# A nanobody against the LigB subunit of a ring-opening dioxygenase

The target is the catalytic LigB subunit of an aromatic ring-opening dioxygenase from Micromonosporaceae.

Target sequence: MDAVPPLRVAFCPHPPVIVPELAGGAAAELDELRYAATDAVRSLVDCSAERIVVIGTDDPSTDPDPTERVWRPPLSASFRPWGAAVDVPLGAPLDPASPAFGATSTGAGRLPLSLTVATWLLTRAGVDPARTAVEMVAVPAGTPPGQCRRRGRLLAGSAAAGRRAADRPWAALVMGDGSACRGPASPGYQDDRAEPFDDEVAAALAAADHRTIARLDPALTGSLRVAGRAAWQVAAGTVAAGDVIDWTGRLTYYAAPYGVAYFVASWDRN

Its site combines a helical surface, bearing acidic E195, D199 and E200 and a cluster of alanines, with a strand running from L251 to Y254. The binder is a 113-residue nanobody, numbered sequentially rather than by an antibody scheme.

Starting sequence: DVQLVESGGGLVQPGGSLRLSCAASESTFKDSTLAWYRQGPGEQRELVAVITSSGNIYYADSVKGRFTISRDNAKNMVYLLMSNLRPEDTAVYYCNRLFRRPWGQGTQVTVSS

The predicted pose of the binder on its target:
Amino acid sequence: MDAVPPLRVAFCPHPPVIVPELAGGAAAELDELRYAATDAVRSLVDCSAERIVVIGTDDPSTDPDPTERVWRPPLSASFRPWGAAVDVPLGAPLDPASPAFGATSTGAGRLPLSLTVATWLLTRAGVDPARTAVEMVAVPAGTPPGQCRRRGRLLAGSAAAGRRAADRPWAALVMGDGSACRGPASPGYQDDRAEPFDDEVAAALAAADHRTIARLDPALTGSLRVAGRAAWQVAAGTVAAGDVIDWTGRLTYYAAPYGVAYFVASWDRN
Amino acid sequence: DVQLVESGGGLVQPGGSLRLSCAASESTFKDSTLAWYRQGPGEQRELVAVITSSGNIYYADSVKGRFTISRDNAKNMVYLLMSNLRPEDTAVYYCNRLFRRPWGQGTQVTVSS
Repeated sequence: MDAVPPLRVAFCPHPPVIVPELAGGAAAELDELRYAATDAVRSLVDCSAERIVVIGTDDPSTDPDPTERVWRPPLSASFRPWGAAVDVPLGAPLDPASPAFGATSTGAGRLPLSLTVATWLLTRAGVDPARTAVEMVAVPAGTPPGQCRRRGRLLAGSAAAGRRAADRPWAALVMGDGSACRGPASPGYQDDRAEPFDDEVAAALAAADHRTIARLDPALTGSLRVAGRAAWQVAAGTVAAGDVIDWTGRLTYYAAPYGVAYFVASWDRN
Repeated sequence: DVQLVESGGGLVQPGGSLRLSCAASESTFKDSTLAWYRQGPGEQRELVAVITSSGNIYYADSVKGRFTISRDNAKNMVYLLMSNLRPEDTAVYYCNRLFRRPWGQGTQVTVSS
């Protein structure tokens, strides 16, 4: 089975405060981030992809053996768990009588933060599921690097399954934050390893260096509370699935305004 | 607080070489990811080369095979060896920590016959 890598991969962070209603009076502080992230998502439509696969890391779980979760429109994302009455439909509105209305849909459970933010970005960027198919995948945060890479290869193989690879162009939207240890007010404990780590990720994203991303250490990333590691490594697997493909990388945002590193990047297949 | 000072620019013929230097004033230099940027006339500043604290190196496509970035942590120095220079390499070159502000004065490189 031949694999078909995506035409384009966009990387975006998933802070709830990207939504202006949650940022309150400080909303303008993230205007550059919102612009960069929206532009990156728009570029996934502009590259002639027939579908977008959104990859995010799942919320923490007490399940000792968590599995990935999958959603497809129609769905509705809710920011109510983070303190704002902001509900974001994607696709046709869900029936309000449905038991899945609100934070959950069709038995997959509640959208994790990563995919809740992705839904907001997709809507903001004008993505129409009637014109571009959307699938959302939440990967358990603890998924080992090798399994993440294999999952990425399976996504690229699944894109080819049932039809010729040339007939099914697709793009990836990859959600993830960097370290949460960038200073005394950060959500994690301040850790001097955080800034060198995040700089390494920024450099790799800017250069489309999927091999460095694939090699990120789960022990270090766990200690630094890096929410994006698993999803980034799935993305690295999708890119590595093809033979002899050149990629061009671009990093359009990198900062840690609230002690958490945020990245916006794009990888384009040449 | 890292102060970075660029030097080594000048006028050079096409096909020539220059080595740019960047001196840092801080003891935390070894933990920093350092980069060279350039800005040509009427252009946006662009990333040219990166060297991470772990030693990974990246180049813009326009300079691959012609430019070499290196660092000397004992001297708090980062270098850009530019070879086979072309007129389109004409720019002010800046050294900084990756994606950080403020910018220094830079050093002018002019490639002209």

Initially, the binder's CDR1 rests T33 against target D199. CDR2 hydrogen-bonds to target E200 and D209, while CDR3 supplies salt bridges and hydrophobic contacts. All structures and binding changes here come from computation, not experiment.

Each variant is compared with the parent sequence, meaning the best design so far. Replacements always refer to the binder.

## S54->A and L98->F

With S54->A and L98->F, predicted binding rises sharply. In CDR2, position 54 gives up its hydrogen bond to target E200. In CDR3, L98 reached only target A203, whereas F98 also covers A202 and L251, and neighboring F99 picks up target Y253.

A broad ring plausibly suits the flat surface that alanines offer, although the replacements are not tested separately. Both enter the parent sequence.

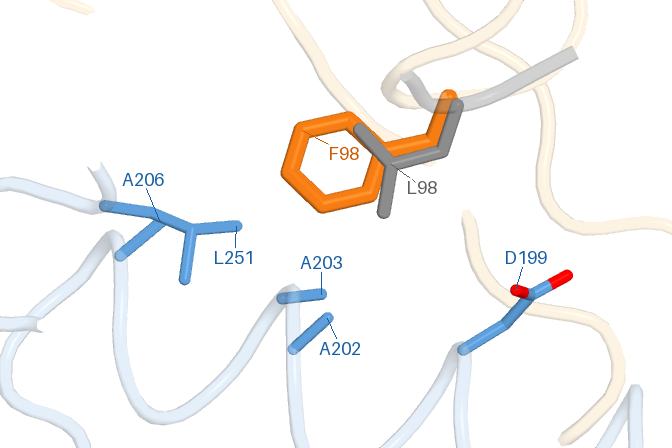
L98->F near target A202, A203 and L251, with the old side chain gray, the new one orange and target residues blue. These views use one predicted model apiece and draw its polar contacts as dashes; the description keeps to bonds found in a majority of the models.

## T52->F and F98->L

The variant carrying T52->F and F98->L behaves in the model as a much poorer binder. It has no reliable placement, so its contacts are unknown. Phenylalanine cannot make the hydrogen bond from CDR2's T52 to target E200, and leucine probably surrenders the wider coverage at 98. The parent sequence stays.

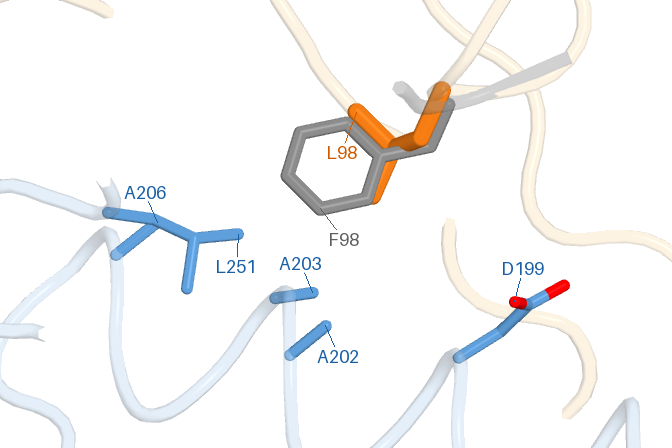
F98->L overlaid on the parent's pose, near target A202, A203 and L251.

## F99->W and R100->S

The predicted effect of F99->W with R100->S is strongly detrimental, and the binding geometry becomes uncertain. In the parent's CDR3, F99 lies along the target strand and R100 forms salt bridges with target E195 and D199. Serine cannot supply that charge, but this pair alone cannot separate its effect from that of the larger ring. Neither is kept.

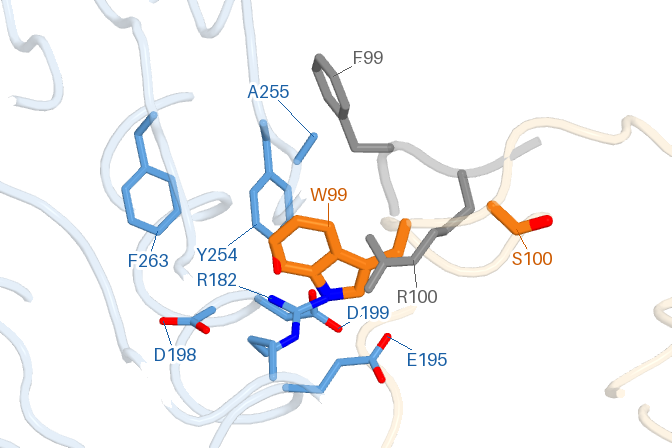
F99->W and R100->S overlaid on the parent's pose, near target E195, D199 and Y254.

## R97->H and R100->K

Judged against the parent sequence, the variant with R97->H and R100->K has a far looser predicted hold. In CDR3, H97 loses the salt bridge to target E195. K100 keeps E195 but loses D199, and remains near the target's like-charged R182.

New contacts elsewhere, including a hydrogen bond from binder T33 to target D199, do not compensate. Arginine's reach and broad charged tip may matter at both positions, and both arginines stay.

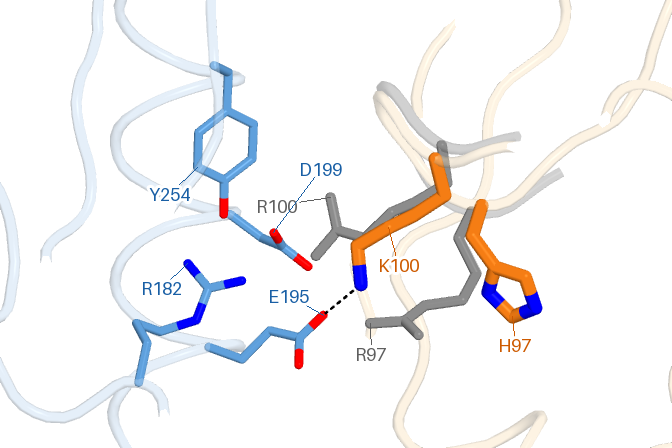
R97->H and R100->K beside target R182, E195 and D199.

## Y58->W and F98->N

Y58->W with F98->N sends predicted affinity steeply down, leaving no dependable model of the complex. CDR2's Y58 normally covers target A203 and A207 and hydrogen-bonds to D209. Tryptophan changes that shape and removes the hydroxyl, while asparagine puts a polar group where F98 met nonpolar surface. Either could be costly, and both are discarded.

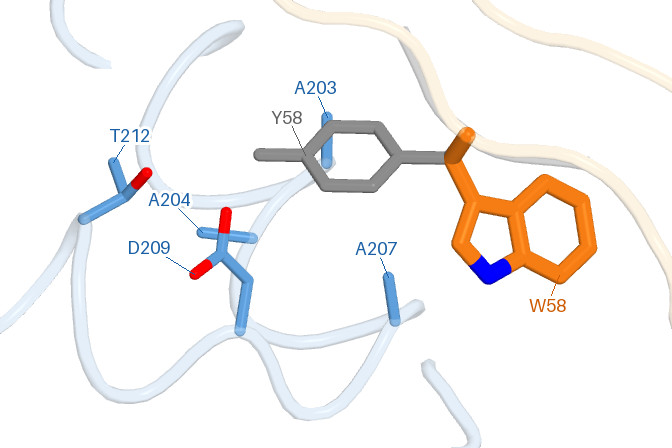
Y58->W overlaid on the parent's pose, near target A203, A207 and D209.

## Y58->R and F98->Y

Relative to the parent sequence, Y58->R with F98->Y greatly reduces modelled target engagement. No clear binding mode emerges. Arginine could in principle pair with target D209, but lacks the ring that covers the alanines. Tyrosine at 98 adds a hydroxyl that may be awkward to bury. The parent sequence is unchanged.

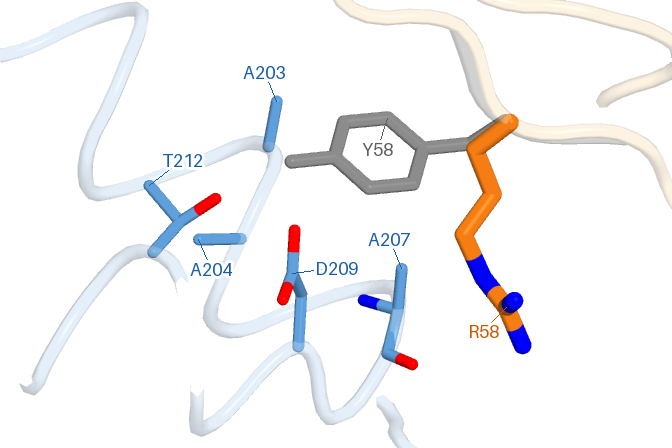
Y58->R overlaid on the parent's pose, near target A203, A207 and D209.

## G55->L and N56->R

When CDR2 takes G55->L and N56->R, predicted binding goes up. N56 hydrogen-bonded to target E200. R56 forms a salt bridge there and extends to target T212, lying against it and adding a hydrogen bond, despite the nearby positive charge of target R215. Binder F99 also gains target T252.

Position 55 makes no lasting contact before or after, so arginine is the likelier contributor, though it is not isolated. Both replacements are carried forward.

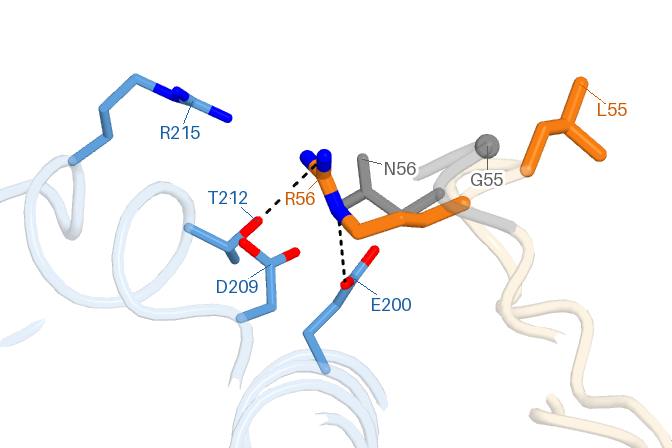
G55->L and N56->R near target E200, T212 and R215.

## T52->S and S53->R

The variant with T52->S and S53->R comes out as a severely compromised binder in the prediction, without a trustworthy orientation. Serine keeps a hydroxyl but lacks threonine's methyl group, which may help seat it against target E200. Next door in CDR2, S53 only grazed target P196, and arginine may be hard to accommodate there. Neither is adopted.

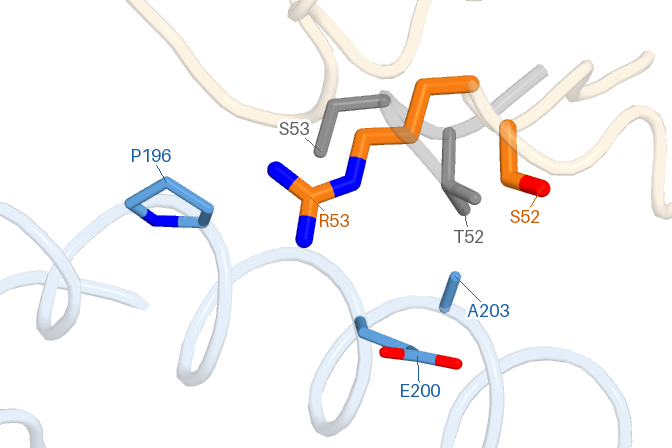
T52->S and S53->R near target P196, E200 and A203.

## R100->L and R101->L

The effect of R100->L with R101->L on computed binding is highly unfavorable, and the nanobody's position is unresolved. Leucines cannot reproduce the CDR3 salt bridges from R100 to target E195 and D199, or from R101 to target E32. These acidic partners appear to need charge rather than hydrophobic bulk. The arginines remain.

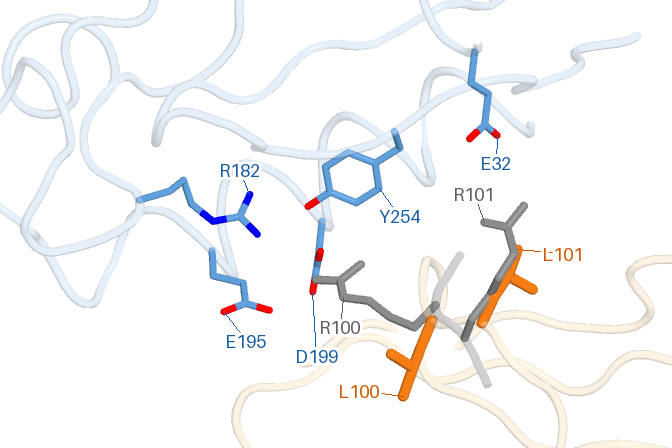
R100->L and R101->L overlaid on the parent's pose, near target E32, E195 and D199.

## S53->V and R100->S

Beside the parent sequence, the variant with S53->V and R100->S is expected to grip much more loosely. It cannot be placed with confidence. S53 had only a marginal contact with target P196, so losing R100's salt bridges is the simpler explanation. Every variant lacking R100 has fared badly, though always with a second replacement. This pair is dropped.

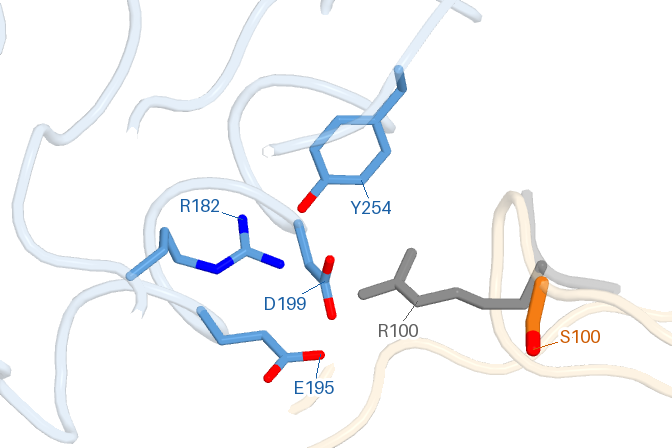
R100->S overlaid on the parent's pose, near target R182, E195 and D199.

## Y58->H and R101->A

Y58->H with R101->A lowers predicted affinity markedly, and the interface is uncertain. Histidine is shorter than tyrosine and may fail to span the target's alanines and D209. Alanine cannot pair with target E32. The loss cannot be divided between them, and the parent sequence stands.

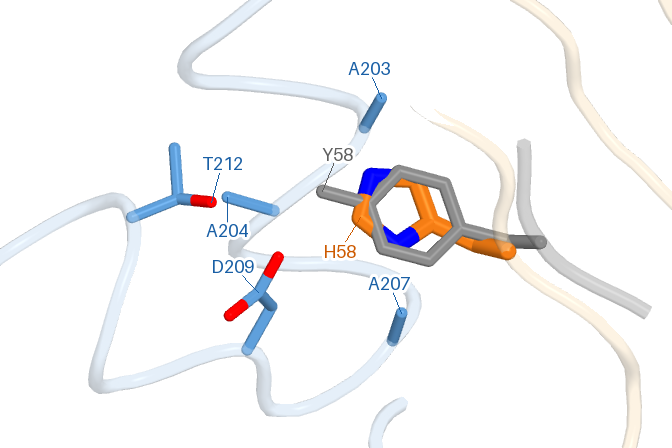
Y58->H near target A203, A207 and D209.

## D31->L and F99->W

With D31->L and F99->W, computed target engagement is comparable to the parent's. In CDR1, position 31 brushes target P196 either way. W99 keeps phenylalanine's contacts from target L251 to Y254 and adds a hydrogen bond to the Y254 backbone, without an evident net gain.

The strand seems to accept either ring, which points to R100->S as the main problem in the earlier W99 variant. The parent sequence is retained.

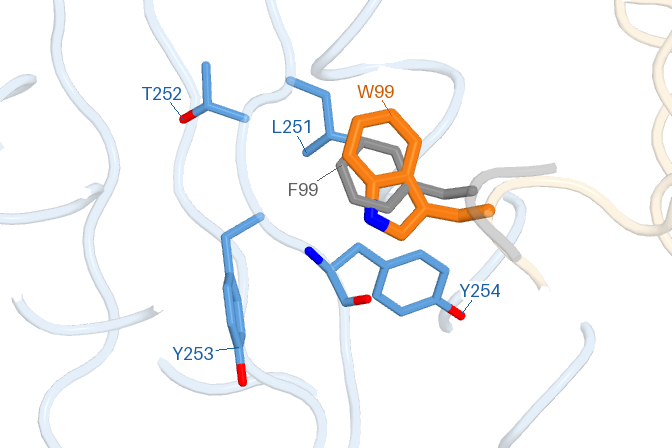
F99->W along target L251, T252, Y253 and Y254.

## T52->I and R97->Q

Under T52->I and R97->Q, predicted binding falls a long way, with no convincing arrangement of the complex. Isoleucine preserves threonine's branching but lacks the hydroxyl for target E200. Glutamine is polar but cannot form a salt bridge with target E195. Each removes an interaction with an acid, and neither is kept.

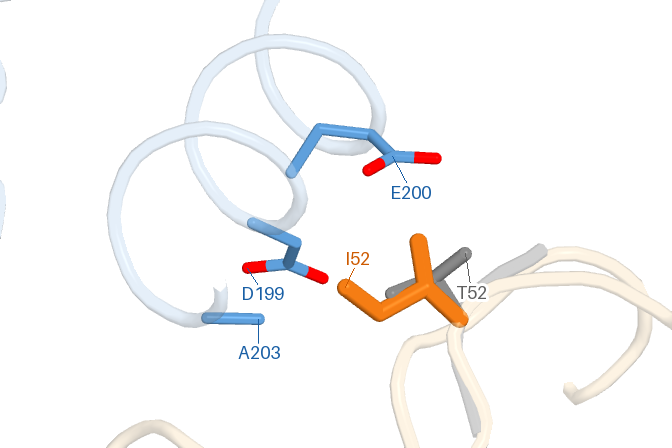
T52->I overlaid on the parent's pose, near target D199, E200 and A203.

## D31->T and S32->W

The variant with D31->T and S32->W behaves as an improved binder in the model. In CDR1, T31 skims target P196 as aspartate did, and binder position 32 has no persistent target contact as either residue. The contacts do not explain the gain. Both replacements are kept.

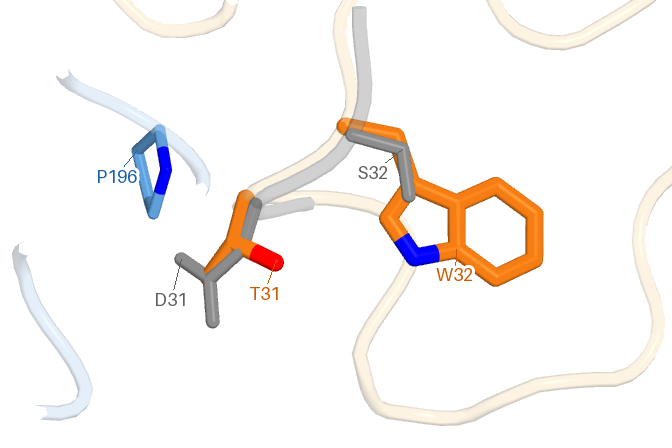
D31->T and S32->W near target P196.

## The resulting design

The best design combines D31->T, S32->W, S54->A, G55->L, N56->R and L98->F. It is predicted to bind far better than the starting nanobody, with a confidently modelled interface.

Final sequence: DVQLVESGGGLVQPGGSLRLSCAASESTFKTWTLAWYRQGPGEQRELVAVITSALRIYYADSVKGRFTISRDNAKNMVYLLMSNLRPEDTAVYYCNRFFRRPWGQGTQVTVSS

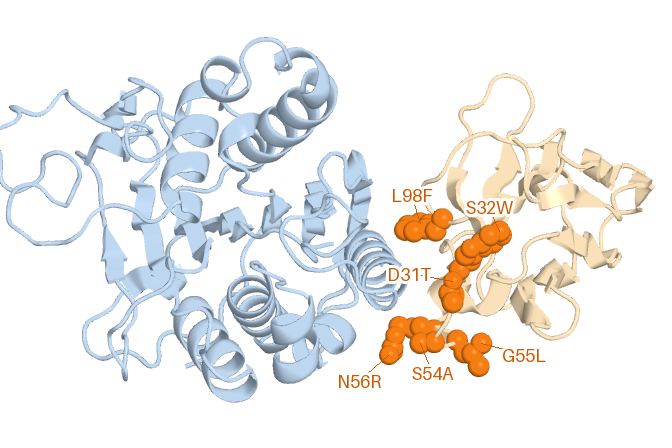
The whole final complex, with the target pale blue, the binder pale orange and side chains that differ from the start as orange spheres.

## What this target wants

The predictions favor arginines facing the target's acids: binder R97 at E195, R100 at E195 and D199, and R56 at E200. Binder R101, which can pair with target E32, also seems worth keeping.

They favor aromatic rings over the less polar surface: binder F98 on A202, A203 and L251, phenylalanine or tryptophan at 99 along the strand, and Y58 across A203 and A207, hydrogen-bonding to D209. Binder T52 offers a compact hydroxyl partner for target E200, while T33, never varied, rests on target D199.

They disfavor removing or shortening the CDR3 arginines, replacing T52 or Y58, and putting a smaller or more polar residue at 98. Because replacements come in pairs, these preferences for individual positions remain inferences.